# Recognition of Ribonuclease H by a Nanobody

The starting design was a 117-residue nanobody modelled against a bacterial ribonuclease H, an enzyme that cleaves the RNA of RNA–DNA hybrids. All structures and binding effects were computed rather than measured.

Target sequence: MTGKAEIYIDGSSRGNPGPGGIGIYIKAGDDEFRISEPIGSVTNNEAEYQALIRALEEAKRLNLDEILIKTDSSLLANQILGNYRIKSRKIVPLYRRVIKLLSNFRYKILLIPREENRIANNLALNASLTSG

Starting nanobody: QVQLQESGGGLVQPGGSLRLSCAASGSISNLFKRGWYRQAPGKQRELVAAILRNGFEVYADSVKGRFTISRDNAKNTVYLQMNSLKPEDTAVYYCTARDSATGVLYWGQGTQVTVSS

Numbering is sequential along each chain, not by an antibody scheme, and residues belong to the binder unless assigned to the target.

CDR2 supplied much of the starting interface. Arg53 and Asn54 hydrogen-bonded around the target's Gly82 loop, while Leu52, Phe56 and Val58 lay along the target helix bearing Tyr95 and Ile99. Tyr59 and framework Asp61 held target Lys100, and framework Tyr37 and Leu47 met target Ser103. Phe32 in CDR1 and Arg98 in CDR3 rested against a target strand at Tyr107.

## Trial 1: Asn54→Thr

Asn54→Thr appeared to impair predicted binding severely. In CDR2, asparagine had hydrogen-bonded to target Tyr95 and the backbone of target Gly82 and Tyr84. The variant could not be placed reliably, perhaps because the shorter, branched threonine could not reproduce the amide's reach.

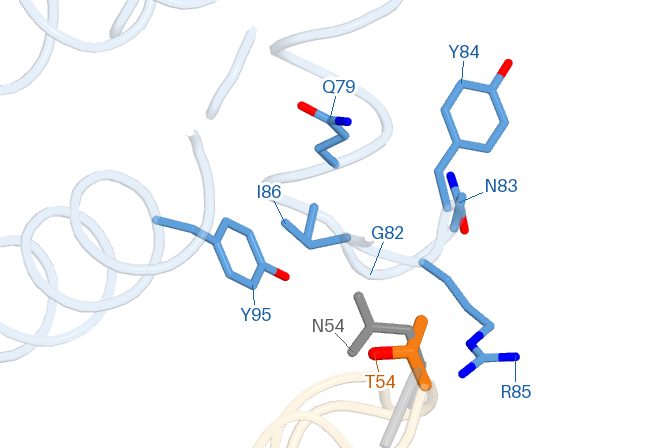
Asn54→Thr overlaid on the earlier pose, with the old side chain gray, the new one orange and target residues, including Gly82, Tyr84 and Tyr95, blue. Each close-up shows one of several predicted models, with close polar atoms joined by dashes; the text goes by what most predictions agree on, which may be fewer bonds.

## Trial 2: Arg53→Trp

The predicted effect of Arg53→Trp was much weaker binding. Arginine had lain against target Gly82 and hydrogen-bonded to target Asn83 and the Leu81 backbone. No dependable binding mode emerged with tryptophan, whose rigid ring probably substituted poorly for a flexible hydrogen-bond donor.

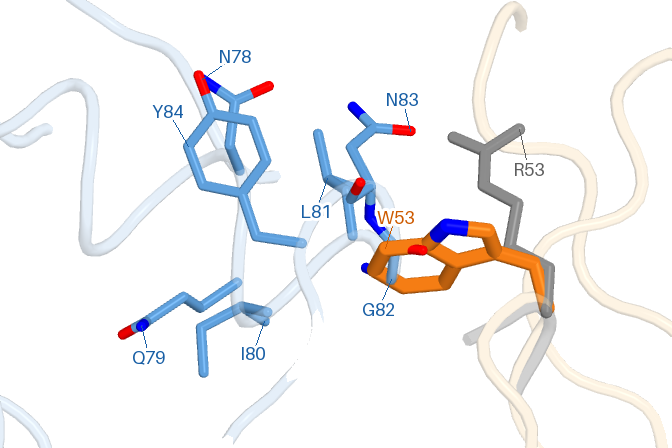
Arg53→Trp overlaid on the earlier pose, near target Leu81, Gly82 and Asn83.

## Trial 3: Ser100→His and Ala101→Val

What Ser100→His and Ala101→Val did to modelled binding was weaken it greatly. In CDR3, histidine only grazed target Leu81, as serine had, while position 101 gained a backbone hydrogen bond to target Lys108. These contacts did not explain the loss.

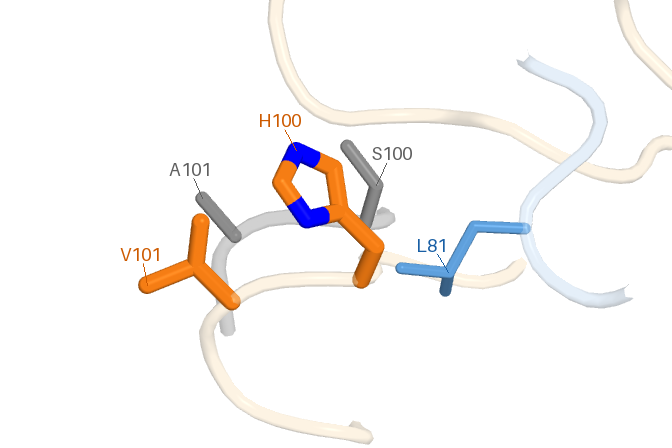
Ser100→His and Ala101→Val with target Leu81.

## Trial 4: Arg53→His and Asn54→Gln

Predicted engagement of the target by the variant with Arg53→His and Asn54→Gln waned sharply. The original pair had hydrogen-bonded around the target's Gly82 loop, whereas the new pair gave no trustworthy complex. Both replacements were polar, suggesting that length and geometry also mattered, though their effects could not be separated.

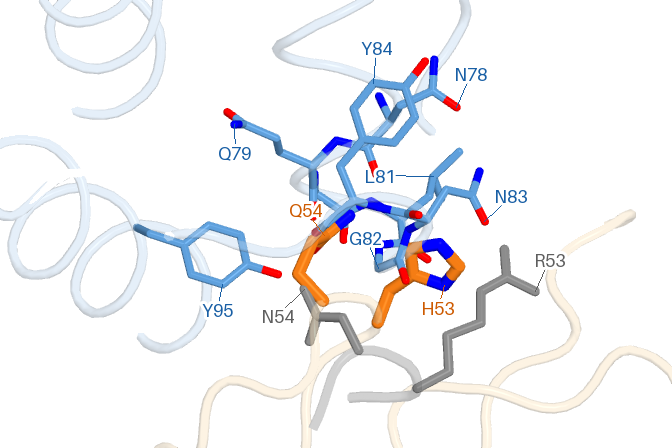
Arg53→His and Asn54→Gln overlaid on the earlier pose, near target Gly82, Asn83 and Tyr95.

## Trial 5: Phe32→Asn and Leu52→Val

With Phe32→Asn and Leu52→Val, computed affinity was raised relative to the best design so far, and both were carried forward. Asn32 gave up phenylalanine's contact with target Tyr107 but stayed against target Leu81 and hydrogen-bonded to its backbone. The smaller Val52 left target Tyr95 and kept target Ile99.

Lys33 and Arg98 also gained hydrogen bonds to target Tyr107. Removing bulk may have let polar groups approach, but neither replacement could be credited alone.

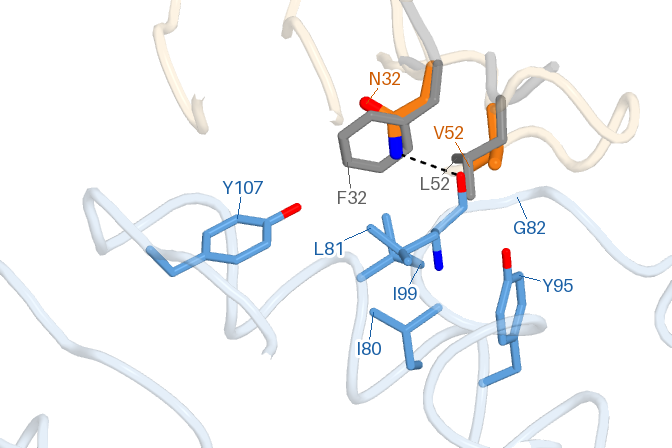
Phe32→Asn and Leu52→Val with target Leu81, Tyr95, Ile99 and Tyr107.

## Trial 6: Gly103→Asn

After Gly103→Asn, predicted affinity worsened markedly. This CDR3 glycine had only skimmed the target strand. Asparagine pressed against target Lys108, while Lys33 lost its hydrogen bond to target Tyr107 and Arg53 its bond to the target's Leu81 backbone. The added side chain may have shifted the binder.

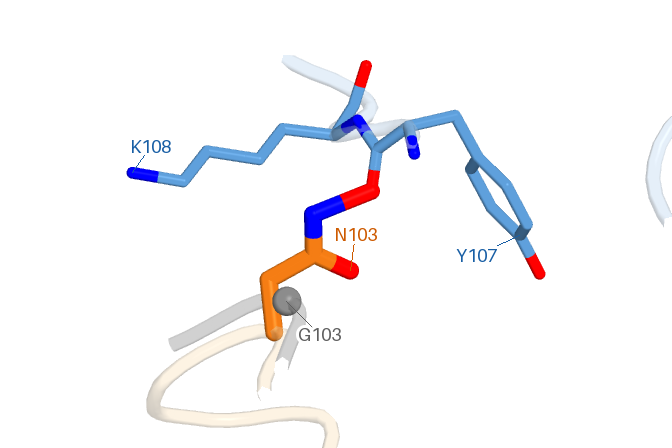
Gly103→Asn with target Tyr107 and Lys108.

## Trial 7: Ala101→Glu

Ala101→Glu appeared to improve modelled binding and was retained. Both residues made only marginal contact from CDR3 to target Lys108, so direct contacts did not account for the gain. Longer-range attraction between the carboxylate and that lysine was one possibility.

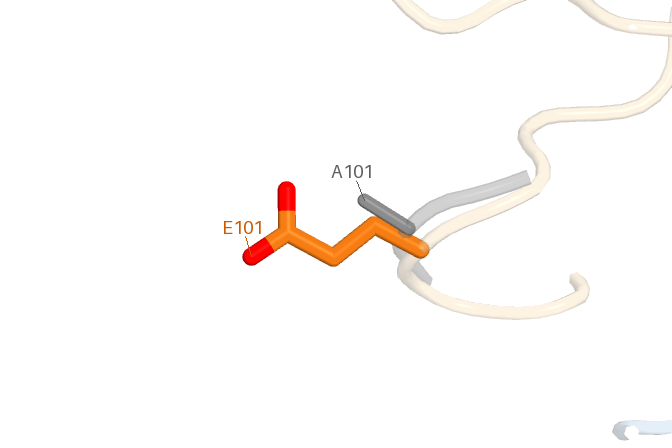
Ala101→Glu, with no target residue close enough to be drawn.

## Trial 8: Arg53→Ile and Tyr59→Leu

The expected effect of Arg53→Ile with Tyr59→Leu was far weaker binding. In the best design so far, Arg53 only brushed target Gly82 and Asn83, and the Tyr59 backbone hydrogen-bonded to target Lys100. The variant had no convincing placement. Lost polarity in CDR2 may have contributed, but neither replacement was tested alone.

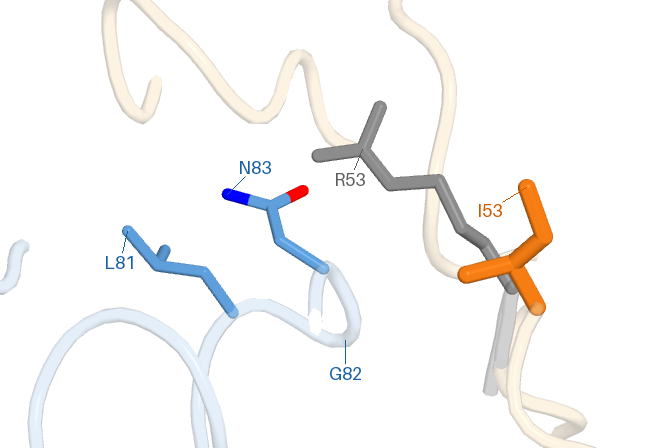
Arg53→Ile with target Leu81, Gly82 and Asn83.

## Trial 9: Arg98→Asn

What Arg98→Asn did to predicted binding was strengthen it, and the replacement was kept. Arginine's packing and hydrogen bonds with target Tyr107 gave way to a faint contact. Meanwhile, Lys33 switched from hydrogen bonding to packing against that tyrosine, Asn54 gained contact with target Tyr84, and the Glu101 backbone bonded to target Lys108. A shorter CDR3 side chain plausibly let the surrounding loops settle better.

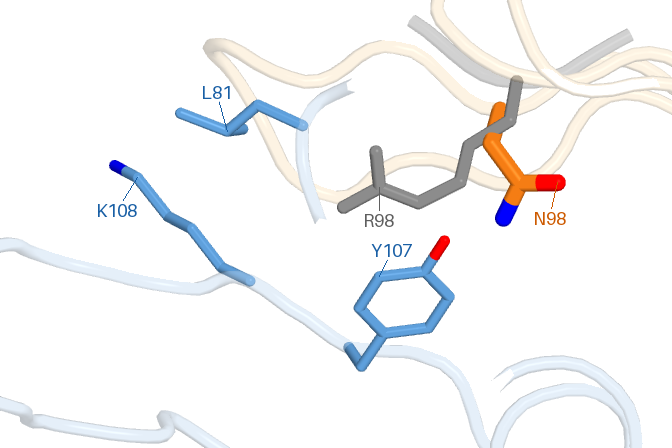
Arg98→Asn with target Leu81, Tyr107 and Lys108.

## Trial 10: Val52→Thr and Val58→Phe

Computed engagement by the variant carrying Val52→Thr and Val58→Phe fell steeply. In CDR2, polar threonine loosened valine's contact with target Ile99, while Phe58 still lay against target Arg96 and Ile99. The Glu57 backbone gained a hydrogen bond to target Arg96, but Lys33, Leu47 and Arg53 all lost contacts. Either polarity at 52 or bulk at 58 could have disturbed the fit along the helix.

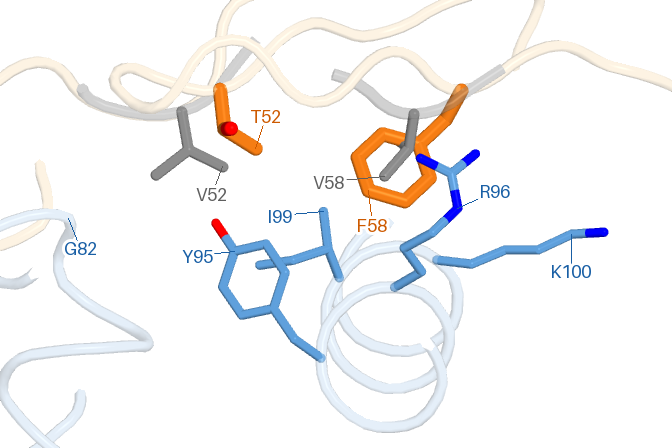
Val52→Thr and Val58→Phe with target Tyr95, Arg96 and Ile99.

## Trial 11: Phe56→Asn and Tyr59→Glu

With Phe56→Asn and Tyr59→Glu, predicted affinity was far lower than in the best design so far. Phe56 had covered target Val92, Tyr95 and Arg96, and the Tyr59 backbone had bonded to target Lys100. No reliable complex was obtained. Loss of CDR2's aromatic cover on the helix was a plausible cause, though the new charge could also have mattered.

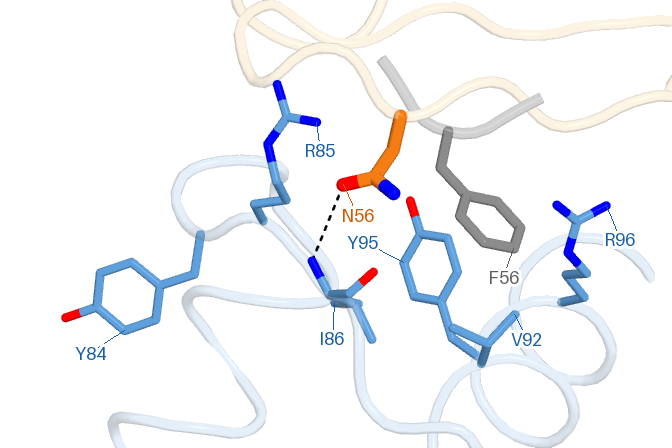
Phe56→Asn with target Val92, Tyr95 and Arg96.

## Trial 12: Gly103→Gln

Following Gly103→Gln, modelled affinity worsened greatly. Unlike glycine, glutamine packed against target Leu81 and Lys108 and hydrogen-bonded to the target's Ile109 backbone. Despite further gains elsewhere, Val52 left target Ile99, Arg53 lost its bond to target Leu81, and Lys33 traded packing for a hydrogen bond at target Tyr107. As with asparagine, local contact seemed to come at the wider interface's expense.

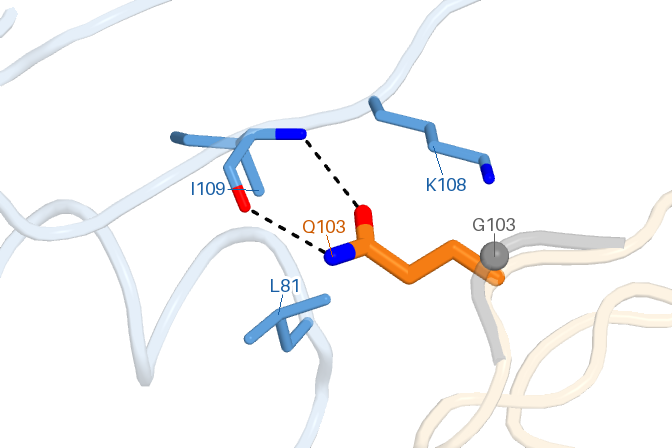
Gly103→Gln with target Leu81, Lys108 and Ile109, the old binder overlaid on the new pose.

## Trial 13: Lys33→Leu and Thr102→Ser

Lys33→Leu with Thr102→Ser appeared to impair computed binding severely. Lys33 in CDR1 had rested on target Tyr107, whereas Thr102 in CDR3 scarcely reached target Lys108. The variant's position was uncertain, and this trial alone could not apportion the loss.

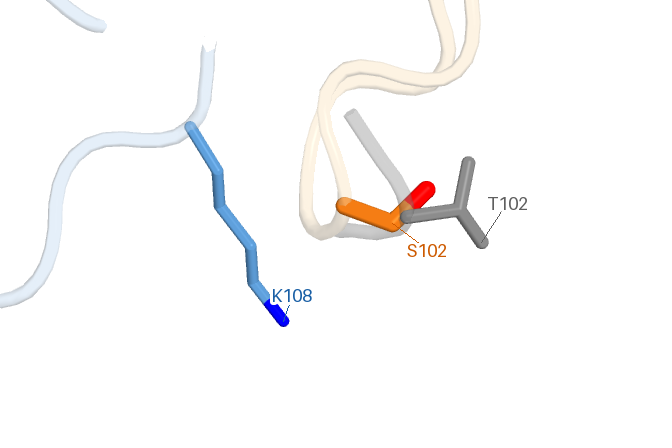
Thr102→Ser overlaid on the earlier pose, near target Lys108.

## Trial 14: Val58→His

The predicted effect of Val58→His was much weaker binding. This CDR2 position kept target Ile99 but exchanged target Arg96 for Lys100. That lysine lost its hydrogen bond to Tyr59 and its salt bridge with Asp61, and Asn54 lost its backbone bond to target Gly82. The larger ring probably crowded a site better suited to valine.

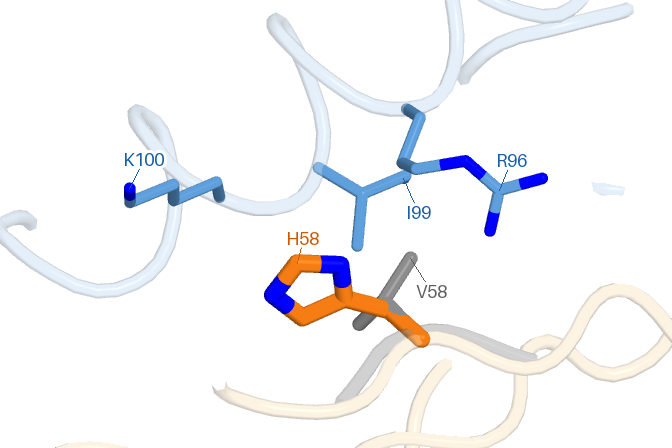
Val58→His with target Arg96, Ile99 and Lys100.

## Trial 15: Asn98→Pro

What Asn98→Pro did to expected binding was weaken it drastically. Asparagine had hardly touched target Tyr107, so lost contact was an unlikely reason that no credible pose emerged. Proline, which restricts the backbone and lacks an amide hydrogen, may have distorted the base of CDR3.

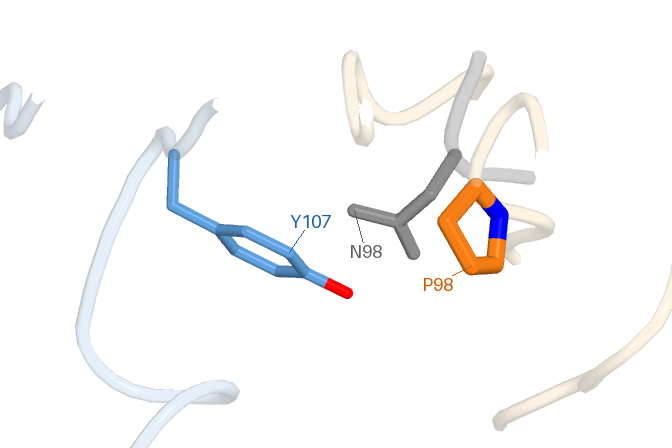
Asn98→Pro with target Tyr107.

## Trial 16: Lys33→Leu

Modelled engagement of the target by the Lys33→Leu variant waned sharply. Even without Thr102→Ser, replacing the lysine that lay against target Tyr107 left no dependable pose. Branched leucine presumably lacked the reach or polar tip that this site favored.

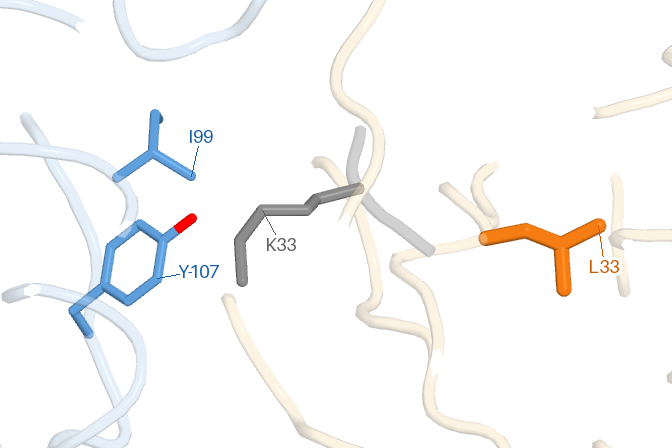
Lys33→Leu overlaid on the earlier pose, near target Ile99 and Tyr107.

## Trial 17: Arg53→Tyr

With Arg53→Tyr, predicted affinity dropped far below that of the best design so far. Arginine had hydrogen-bonded to target Leu81 and Asn83, and the variant could not be positioned with confidence. As with tryptophan, a ring seemed unable to replace the flexible, charged side chain.

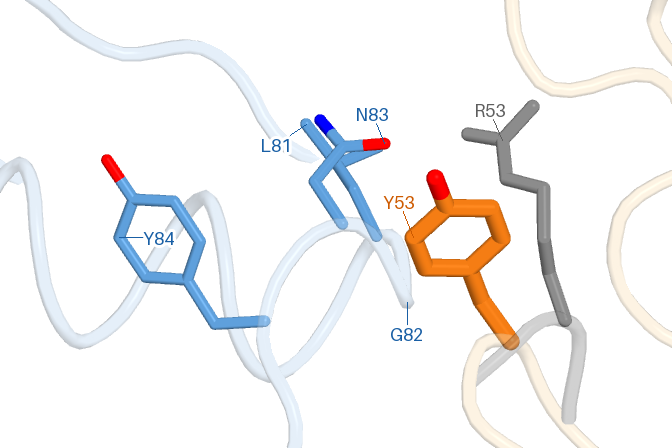
Arg53→Tyr overlaid on the earlier pose, near target Leu81, Gly82 and Asn83.

## The resulting design

The best design overall came from trial 9 and combined Phe32→Asn, Leu52→Val, Arg98→Asn and Ala101→Glu. It was predicted to bind far better than the starting design, with a confidently modelled interface.

Final nanobody: QVQLQESGGGLVQPGGSLRLSCAASGSISNLNKRGWYRQAPGKQRELVAAIVRNGFEVYADSVKGRFTISRDNAKNTVYLQMNSLKPEDTAVYYCTANDSETGVLYWGQGTQVTVSS

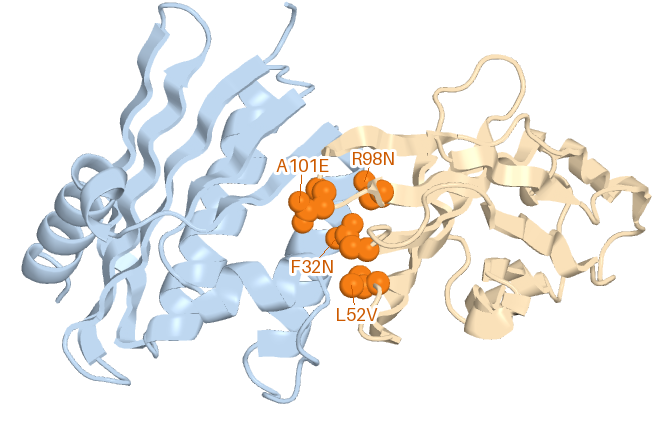
The final complex, with the target pale blue, the binder pale orange and side chains that differ from the start as orange spheres.

## What this target wants from a binder

Around the target's Gly82 loop, the predictions favored well-placed hydrogen-bonding groups: arginine at binder position 53 and asparagine at 54. Along the target helix they favored an aromatic Phe56 flanked by compact, nonpolar Val52 and Val58. Asn32, bonded to the target's Leu81 backbone, was favored jointly with Val52. The Tyr59 backbone and Asp61 secured target Lys100, while Tyr37 and Leu47 met target Ser103.

Beside the target strand, the predictions favored a long Lys33 against target Tyr107, a short Asn98, an acidic Glu101 and glycine at 103. They disfavored aromatic rings at 53, threonine at 54, histidine at 58, leucine at 33, proline at 98 and amide side chains at 103. New contacts were no guarantee of stronger predicted binding, particularly when they cost CDR2 its established ones.